# Mutating a nanobody against an SDR family oxidoreductase

The target is an SDR family NAD(P)-dependent oxidoreductase from Pseudomonadota.

Target sequence: MRLDGKRALVTGGTAGIGLAIARALAAEGAKVILSGRDLARAEAVAATLPDAEAIAADLSRPGDQVRLIEEVAERWPDLALLVNNAGMQVNLPATGLGDAGLADQMRAEVELNLTAPALLSLGLMPVLARQDEAAVVNITSGLAIVPKRTAPVYCATKAGLRNLTRSLRFRCEDAAPTVRMIDVVMSYVDTAMTAGRSGKKISADAAAADVLSGLRRGRDIVWVGKTRVLRWLDCLLPGLATRILRNS

Starting nanobody, with both chains numbered sequentially: QVQLVESGGGLVQAGDSLTLSCAASGRTFGLYNMGWFRQHPGKEREFVASITYDGDSTYYADSVKGRFTISRDDVKNMVYLQMNSLKPEDTAVYYCAARFPLLNPRRLEDYKYWGQGTQVTVSS

Predicted structure:
């Protein structure tokens, strides 16, 4: 799709991959809306971009999910791009369960990583479907394909998001053919979330460049960084893929 | 950002027909699912009918199925309720309401914009 002049919403757009995507979109002439939990932070980040606005939402909260949909549809009926990037990862201890209130964290994790993308995609579809060309980008993970043992619900939510994206693509093909559903299979990216982890990381800017390339080319699936290799490794040598990634 | 104004209410006889109209304003009207509710004296508002933003699906309360028809005209920004075979128990104030898609068509709390209502009185 052409990105110049397109209205784009980026969830979790104030840091990490979301910010890198927002910057890359703005550099291509897109009109960017940054979503984040903290309005002041989102406004400060938006002020650094050529054409950006800010909106506050905690997408782990069901009330904020619906409110964000309504507000975006009313304020920006020209919305052509939705980037579902906001996410969190709940890690278990190496052994046992610890005592960190995992039930509440895991509920928030499902809401943020899976429910919010589903509701935003469906709730904003009437707006997106009116545009001559539009897209929904769902940021998934290589962990959706080969999970790791320390983040079981995270991996499950990313696998669910991949399947949701594919199911919505079928609906768009039949009923909203101007809307493309894009699955971005993300790798480890050098951000504050991954600071201190071992293993090779791709830069946030390099990952964002891959996302934009996929958008411009009209790809259904974008393989970022090492997920290009993981795709073939899991297909051909699933036991080796498991041994490499289960303890990652 | 959507404003709704009902019209077409009045006094009619049992067995008569009546058409209610809802004039909508606002640039985002076509993005909303629309509904009709009614309020009998001393009671809470109850669901009557709804229609999706694209007009493809309609829903009715059991008490009005087969007698009432909801429709919409997005060129004129109008919602209609055709009421046939009216009964004295249809006497109420009728409200037009707007709901964002994905929310429950029967649940009052899910409707964000409301008209002021129009009185329908059906005498026996």
């Amino acid at each position: 799709m052409r990105l110049d002049g397109k209205r784009a919403l980026v969830t979790g757009g104030t840091a990490g991959i979301g910010l890198a995507i927002a910057r890359a979109l703005a550099a291509e002439g897109a009109k960017v809306i940054l979503s984040g939990r903290d309005l002041a932070r989102a406004e400060a980040v938006a002020a650094t971009l050529p054409d950006a606005e800010a909106i506050a939402a905690d997408l782990s909260r069901p009330g904020d999910q619906v409110r964000l949909i309504e507000e975006v549809a009313e304020r920006w009926p020209d919305l052509a791009l939705l980037v579902n990037n906001a996410g969190m990862q709940v890690n278990l201890p190496a052994t046992g369960l610890g005592d960190a209130g995992l039930a509440d964290q895991m509920r928030a994790e499902v809401e943020l990583n899976l429910t919010a993308p589903a509701l935003l995609s469906l709730g904003l579809m009437p707006v997106l479907a009116r545009q001559d060309e539009a897209a929904v980008v769902n940021i998934t993970s290589g962990l959706a394909i080969v999970p790791k043992r320390t983040a079981p619900v995270y991996c499950a939510t990313k696998a669910g998001l991949r399947n949701l994206t594919r199911s919505l693509r079928f609906r768009c093909e039949d009923a909203a053919p101007t809307v493309r559903m894009i699955d971005v299979v993300m790798s480890y990216v050098d951000t504050a979330m991954t600071a201190g982890r071992s293993g090779k990381k791709i830069s946030a800017d390099a990952a964002a460049a891959d996302v934009l390339s996929g958008l411009r080319r009209g790809r259904d699936i974008v393989w970022v960084g090492k997920t290009r290799v993981l795709r073939w490794l899991d297909c051909l040598l699933p036991g080796l893929a498991t041994r490499i990634l289960r303890n990652s | 950002q959507v404003q709704l104004v009902e019209s077409g209410g009045g006094l009619v006889q049992a067995g008569d027909s009546l058409t209610l109209s809802c004039a909508a304003s606002g640039r985002t009207f076509g993005l909303y699912n629309m509904g009709w509710f009614r309020q009998h004296p001393g009671k809470e508002r109850e669901f009557v009918a709804s229609i999706t933003y694209d007009g493809d699906s309609t829903y009715y309360a059991d008490s009005v199925k087969g007698r009432f028809t909801i429709s919409r005209d997005d060129v004129k920004n109008m919602v209609y309720l055709q009421m046939n075979s009216l009964k004295p128990e249809d006497t109420a104030v009728y409200y037009c309401a707007a709901r964002f898609p994905l929310l429950n068509p029967r649940r009052l709390e899910d409707y964000k914009y409301w008209g002021q209502g129009t009185q329908v009185t059906v005498s026996s």

All structures and binding changes here are a model's predictions of each variant's interface, not measurements.

1. With the starting nanobody as the template, what do F100V and L102N do together? Result: Predicted affinity decreases, and the template stays. In the binder's CDR3 loop, F100 rests against target I69, E70 and G123, while L102 covers target L119, L122 and G123. The variant cannot be placed reliably. A smaller side chain and a polar one probably suit this greasy patch poorly, though their effects cannot be separated.

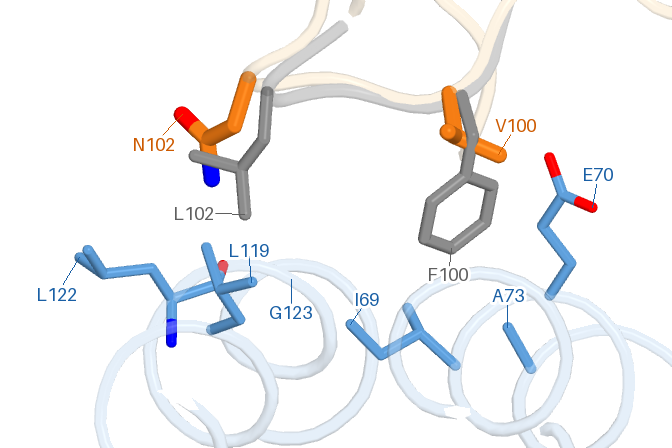
F100V and L102N overlaid on the template's pose near target I69, E70, L119, L122 and G123, with old side chains gray, new ones orange and target residues blue. The close-ups each come from a single predicted structure, whose polar contacts are dashed; the text goes by what most predictions agree on, which may be fewer bonds.

2. What about two aromatic exchanges, Y32W in CDR1 and Y113F in CDR3? Result: The variant underperforms in silico and is dropped. Binder Y32 has no steady partner, and Y113 only grazes target E74. With no dependable pose for the variant, these sparse contacts leave the loss unexplained.

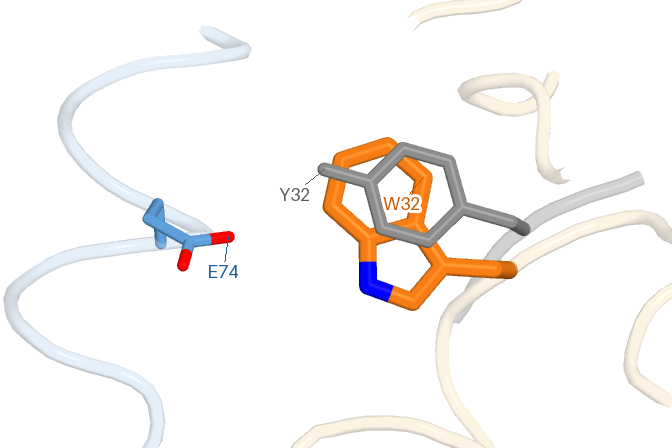
Y32W beside target E74.

3. How does the binder fare with Y53R in CDR2 and L102V in CDR3? Result: It comes out behind in the prediction, so neither mutation is kept. The binder's Y53 ring lies on target P126, and its L102 reaches target L119, L122 and G123. The new pose is uncertain, but either trading the ring for a charge or shortening the leucine could cost nonpolar packing.

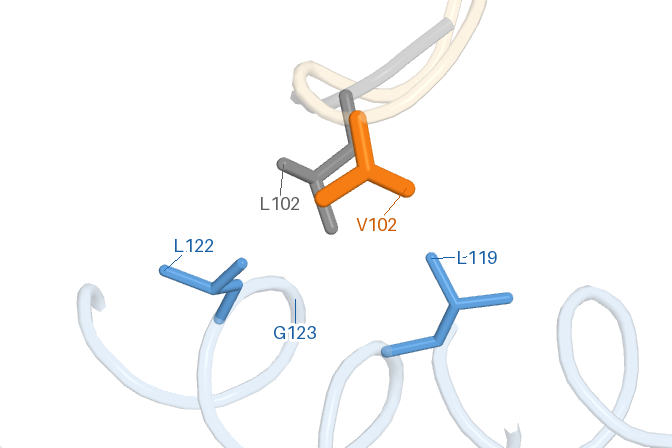
L102V with target L119, L122 and G123.

4. Suppose CDR1 takes L31I and CDR3 takes P101L: what follows? Result: Predicted affinity increases, and this becomes the template. Binder residue 31 keeps target P126 but trades V127 and R130 for E70 and A73. L101 reaches target G123 and P126, where proline had no lasting contact. Binder Y32 gains a hydrogen bond to target E70 and T28 meets target A73, while L103 leaves target V66. The added leucine plausibly fills out the nonpolar interface, but neither mutation is tested alone.

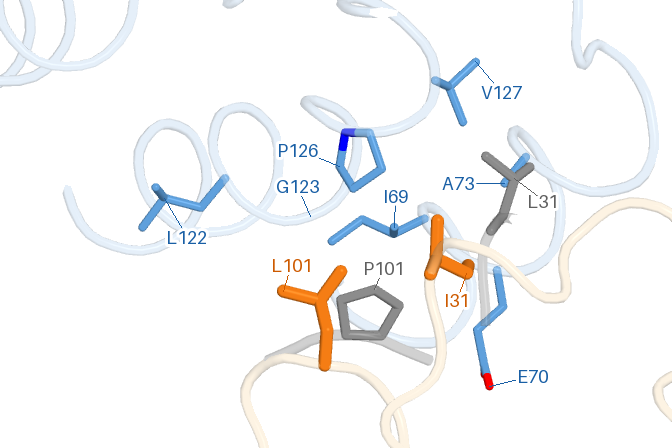
L31I and P101L among target E70, A73, G123, P126 and V127.

5. What does T28R do in CDR1? Result: Predicted affinity decreases sharply, and threonine stays. Binder T28 sits against target A73 and E74 and hydrogen-bonds to the latter. Arginine might seem a natural partner for that glutamate, yet no convincing pose emerges. Its bulk may be hard to accommodate in this version of the loop.

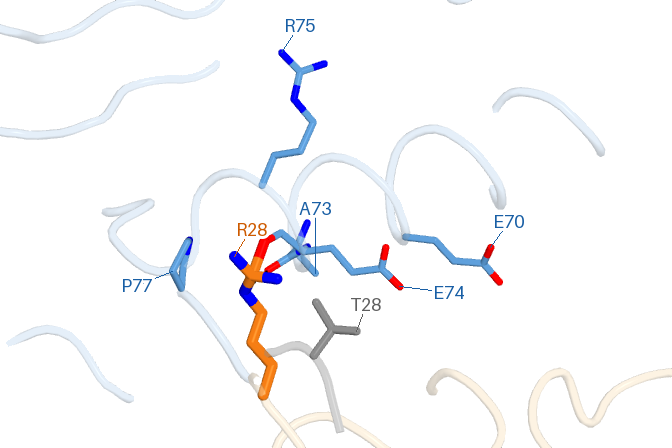
T28R near target E70, A73 and E74.

6. How does CDR3 respond to F100S? Result: The variant falls far behind in the prediction and is discarded. The binder's phenylalanine spans target V66, I69 and G123, whereas the serine variant has no reliable placement. A small hydroxyl side chain presumably cannot replace a ring covering so much hydrophobic surface.

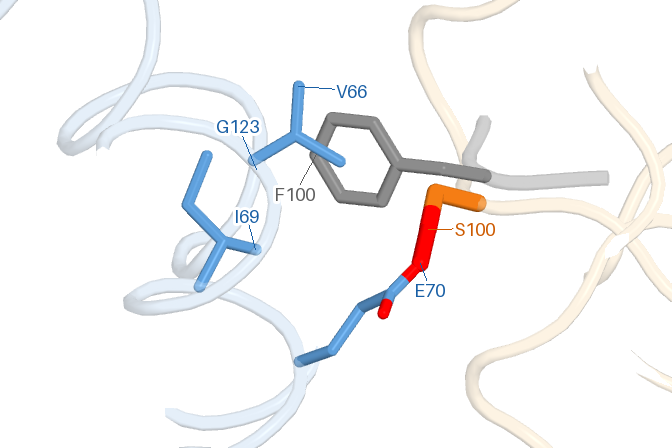
F100S with target V66, I69, E70 and G123.

7. What happens when CDR2 carries Y53W and D56G? Result: The pair underperforms in silico, leaving the template unchanged. Tryptophan extends the tyrosine's contact with target P126 to M125 and A129, while binder residue 56 has no steady partner in either form. The pose shifts, however, and binder T28 leaves target A73 and E74 for R130, losing its hydrogen bond. Broader local packing may come at the expense of the fit elsewhere.

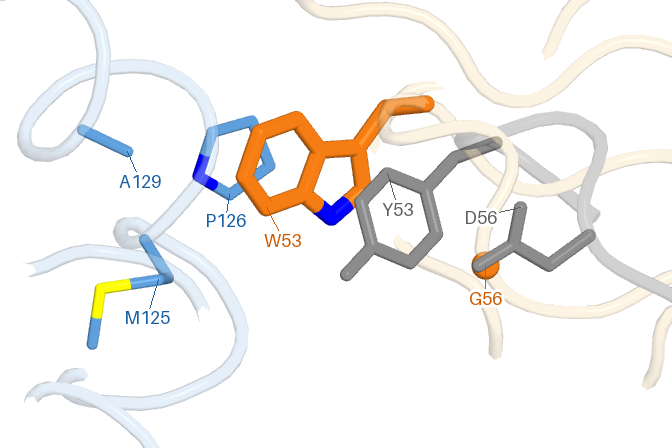
Y53W and D56G with target M125, P126 and A129.

8. What comes of giving a CDR1 glycine a side chain, through G30I? Result: The variant outperforms the template in silico and replaces it. Glycine only brushes target P126, but isoleucine lies against P126, V127 and R130, including surface that binder residue 31 left earlier. This packing appears to outweigh the loss of the hydrogen bond from binder T28 to target E74.

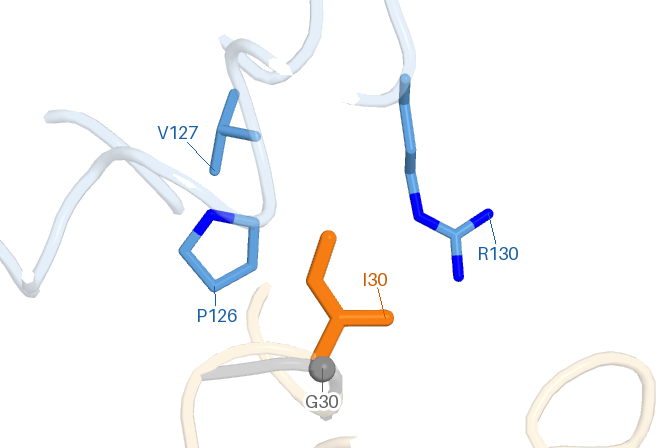
G30I beside target P126, V127 and R130.

9. With I30 in the binder, what does T28R do now? Result: Predicted affinity is about unchanged, and the template keeps T28. Arginine retains target A73 and E74, adds E70 and forms a backbone hydrogen bond with E74. Binder R27 also bonds to the target's E74 backbone, and I31 reaches target I69, all without a clear gain. Only G30I separates this variant from variant 5, so a neighbor can evidently change what a position tolerates.

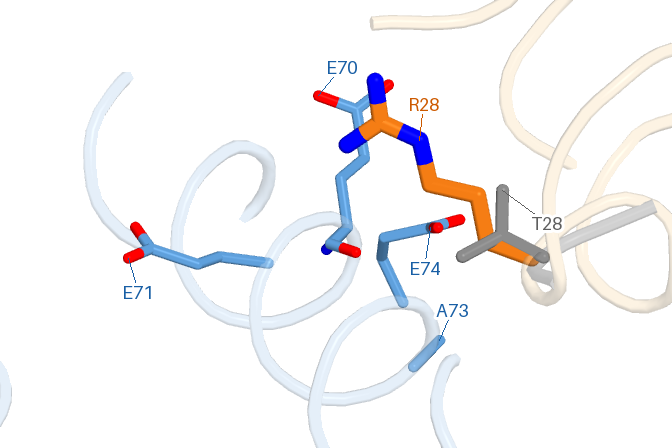
T28R with target E70, E71, A73 and E74.

10. Where do R27N in CDR1 and N104S in CDR3 leave the design? Result: It comes out ahead in the prediction, and both mutations carry forward. Like the arginine, N27 touches target E74 and P77, and it also hydrogen-bonds with E74 through backbone atoms on each side. Target E70 gains a hydrogen bond from binder Y113 and a contact with binder Q1. Residue 104 of the binder makes no consistent contact before or after. The new bonds offer a plausible explanation, though an indirect role for S104 remains possible.

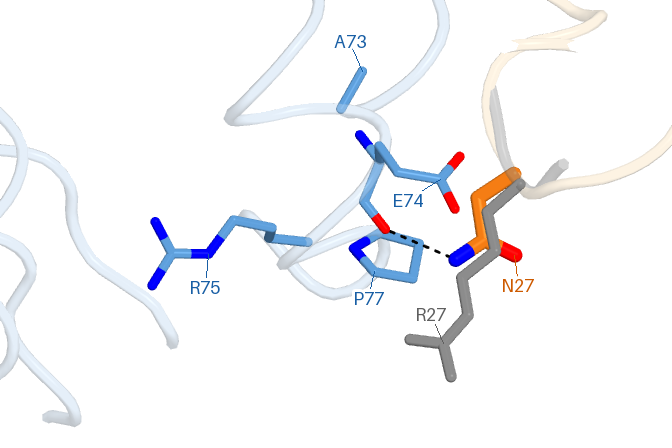
R27N near target A73, E74, R75 and P77.

11. What if T28R now arrives with R99A in CDR3? Result: Predicted affinity increases, and both join the template. Where threonine meets only target A73 and E74, R28 also reaches E70 and makes a backbone hydrogen bond and a salt bridge with E74. Binder I31 gains target I69, while binder Q1 leaves target E70. The salt bridge, absent in variant 9, may matter. Binder residue 99 has no stable target contact in either form, so R99A could act indirectly, or the mutations from variant 10 could have prepared the site.

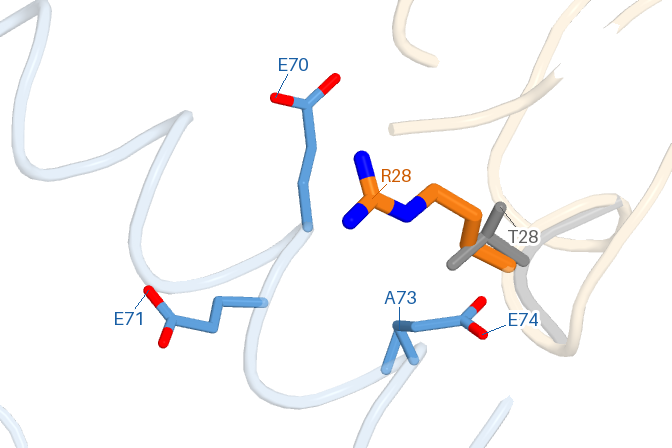
T28R alongside target E70, E71, A73 and E74.

12. What is the effect of Y53D in CDR2 with F100M in CDR3? Result: The variant underperforms by a wide margin in silico and is set aside. Aspartate hardly reaches the tyrosine's partner, target P126, and methionine keeps target V66 and I69 but loses G123. As the pose shifts, binder I31 and L101 both leave target P126, and L101 also leaves target G123. Removing both rings probably loosens the packing along this helix.

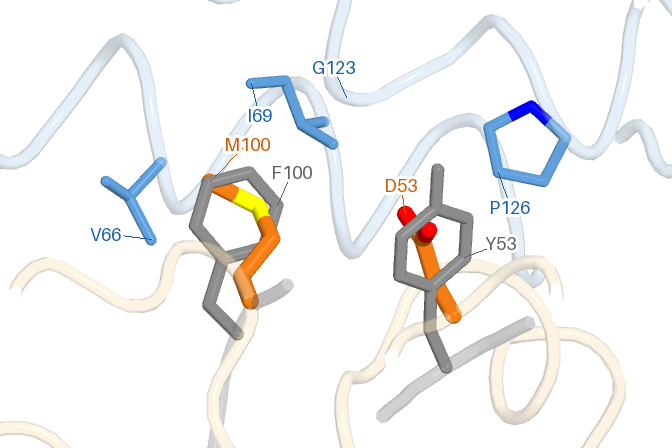
Y53D and F100M with target V66, I69, G123 and P126.

13. What does a single added hydroxyl, F100Y, change? Result: Predicted affinity decreases, so phenylalanine remains. Tyrosine holds target V66 and I69 but gives up G123, and the salt bridge between binder R28 and target E74 disappears. The site seems to prefer a wholly nonpolar ring, perhaps because a hydroxyl needs extra room and a bonding partner.

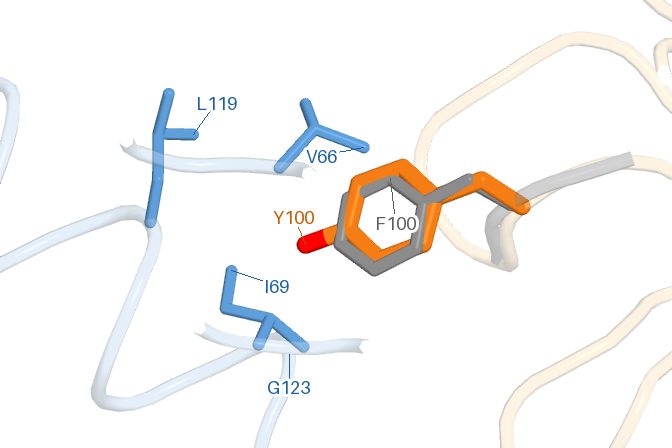
F100Y near target V66, I69, L119 and G123.

14. How about moving the arginine within CDR1, through R28T and Y32R? Result: This variant comes out behind in the prediction and is not kept. R32 replaces the tyrosine's hydrogen bond to target E70 with a salt bridge, but T28 lacks the arginine's salt bridge and backbone bond to target E74. Binder I31 loses target I69 and A73, and binder residues 28 and 113 no longer pack against target E70. The new charge pair apparently does not repay these losses.

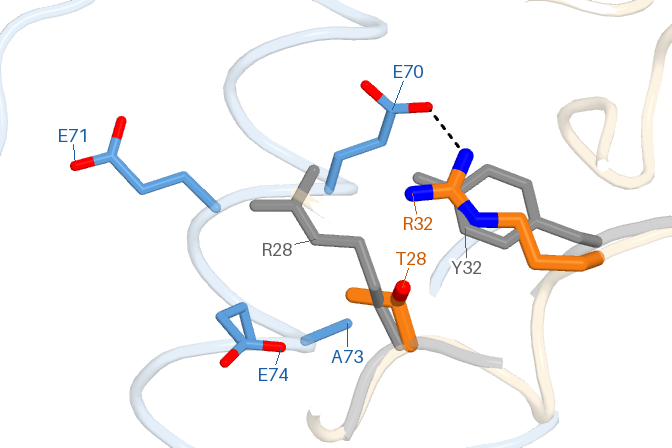
R28T and Y32R with target E70, E71, A73 and E74.

15. What happens when Y53D is paired with L102Y in CDR3? Result: Predicted affinity decreases steeply, and the template stands. Aspartate again only skims target P126, while Y102 keeps the leucine's contact with target L119 but loses L122. Packing also lapses between binder F100 and target G123, and between binder Y32 and target E70. Both Y53D variants fare badly, suggesting that a short acid suits the proline poorly, but each carries a second mutation.

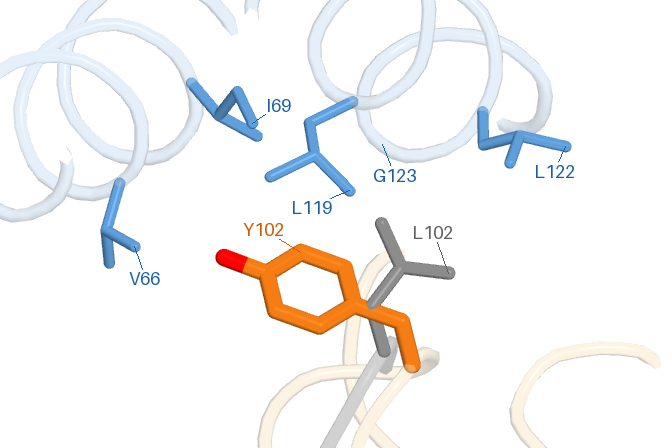
L102Y among target V66, I69, L119, L122 and G123.

The best design overall is variant 11, which comes out far ahead of the start in the prediction and has a confidently modelled interface. It carries R27N, T28R, G30I, L31I, R99A, P101L and N104S.

Final sequence: QVQLVESGGGLVQAGDSLTLSCAASGNRFIIYNMGWFRQHPGKEREFVASITYDGDSTYYADSVKGRFTISRDDVKNMVYLQMNSLKPEDTAVYYCAAAFLLLSPRRLEDYKYWGQGTQVTVSS

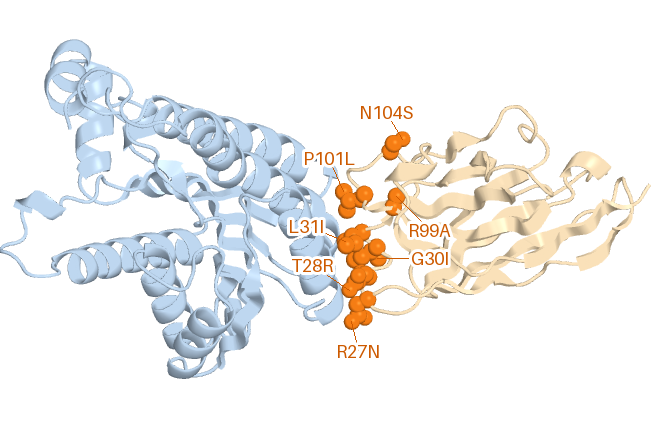
The final complex, with the target pale blue, the binder pale orange and side chains that differ from the start as orange spheres.

What, then, does this target want? The predictions favor hydrophobic coverage of its helices: binder F100 over target V66, I69 and G123, leucines at 101 and 102 along target L119 to P126, and binder I30, I31 and Y53 around target P126. The evidence is cleanest for binder F100 and I30, whose positions are each tested alone.

They also favor polar partners for the target's glutamates. Binder N27 and R28 engage E74, although the arginine's value depends on the surrounding sequence. Target E70 takes hydrogen bonds from binder Y32 and Y113 and a salt bridge from binder K112.

The predictions argue against serine or tyrosine at binder position 100 and, less directly because the mutations come in pairs, against the replacements tried for Y32, Y53 and L102. They also caution against gaining a contact by disturbing the ones CDR1 already makes.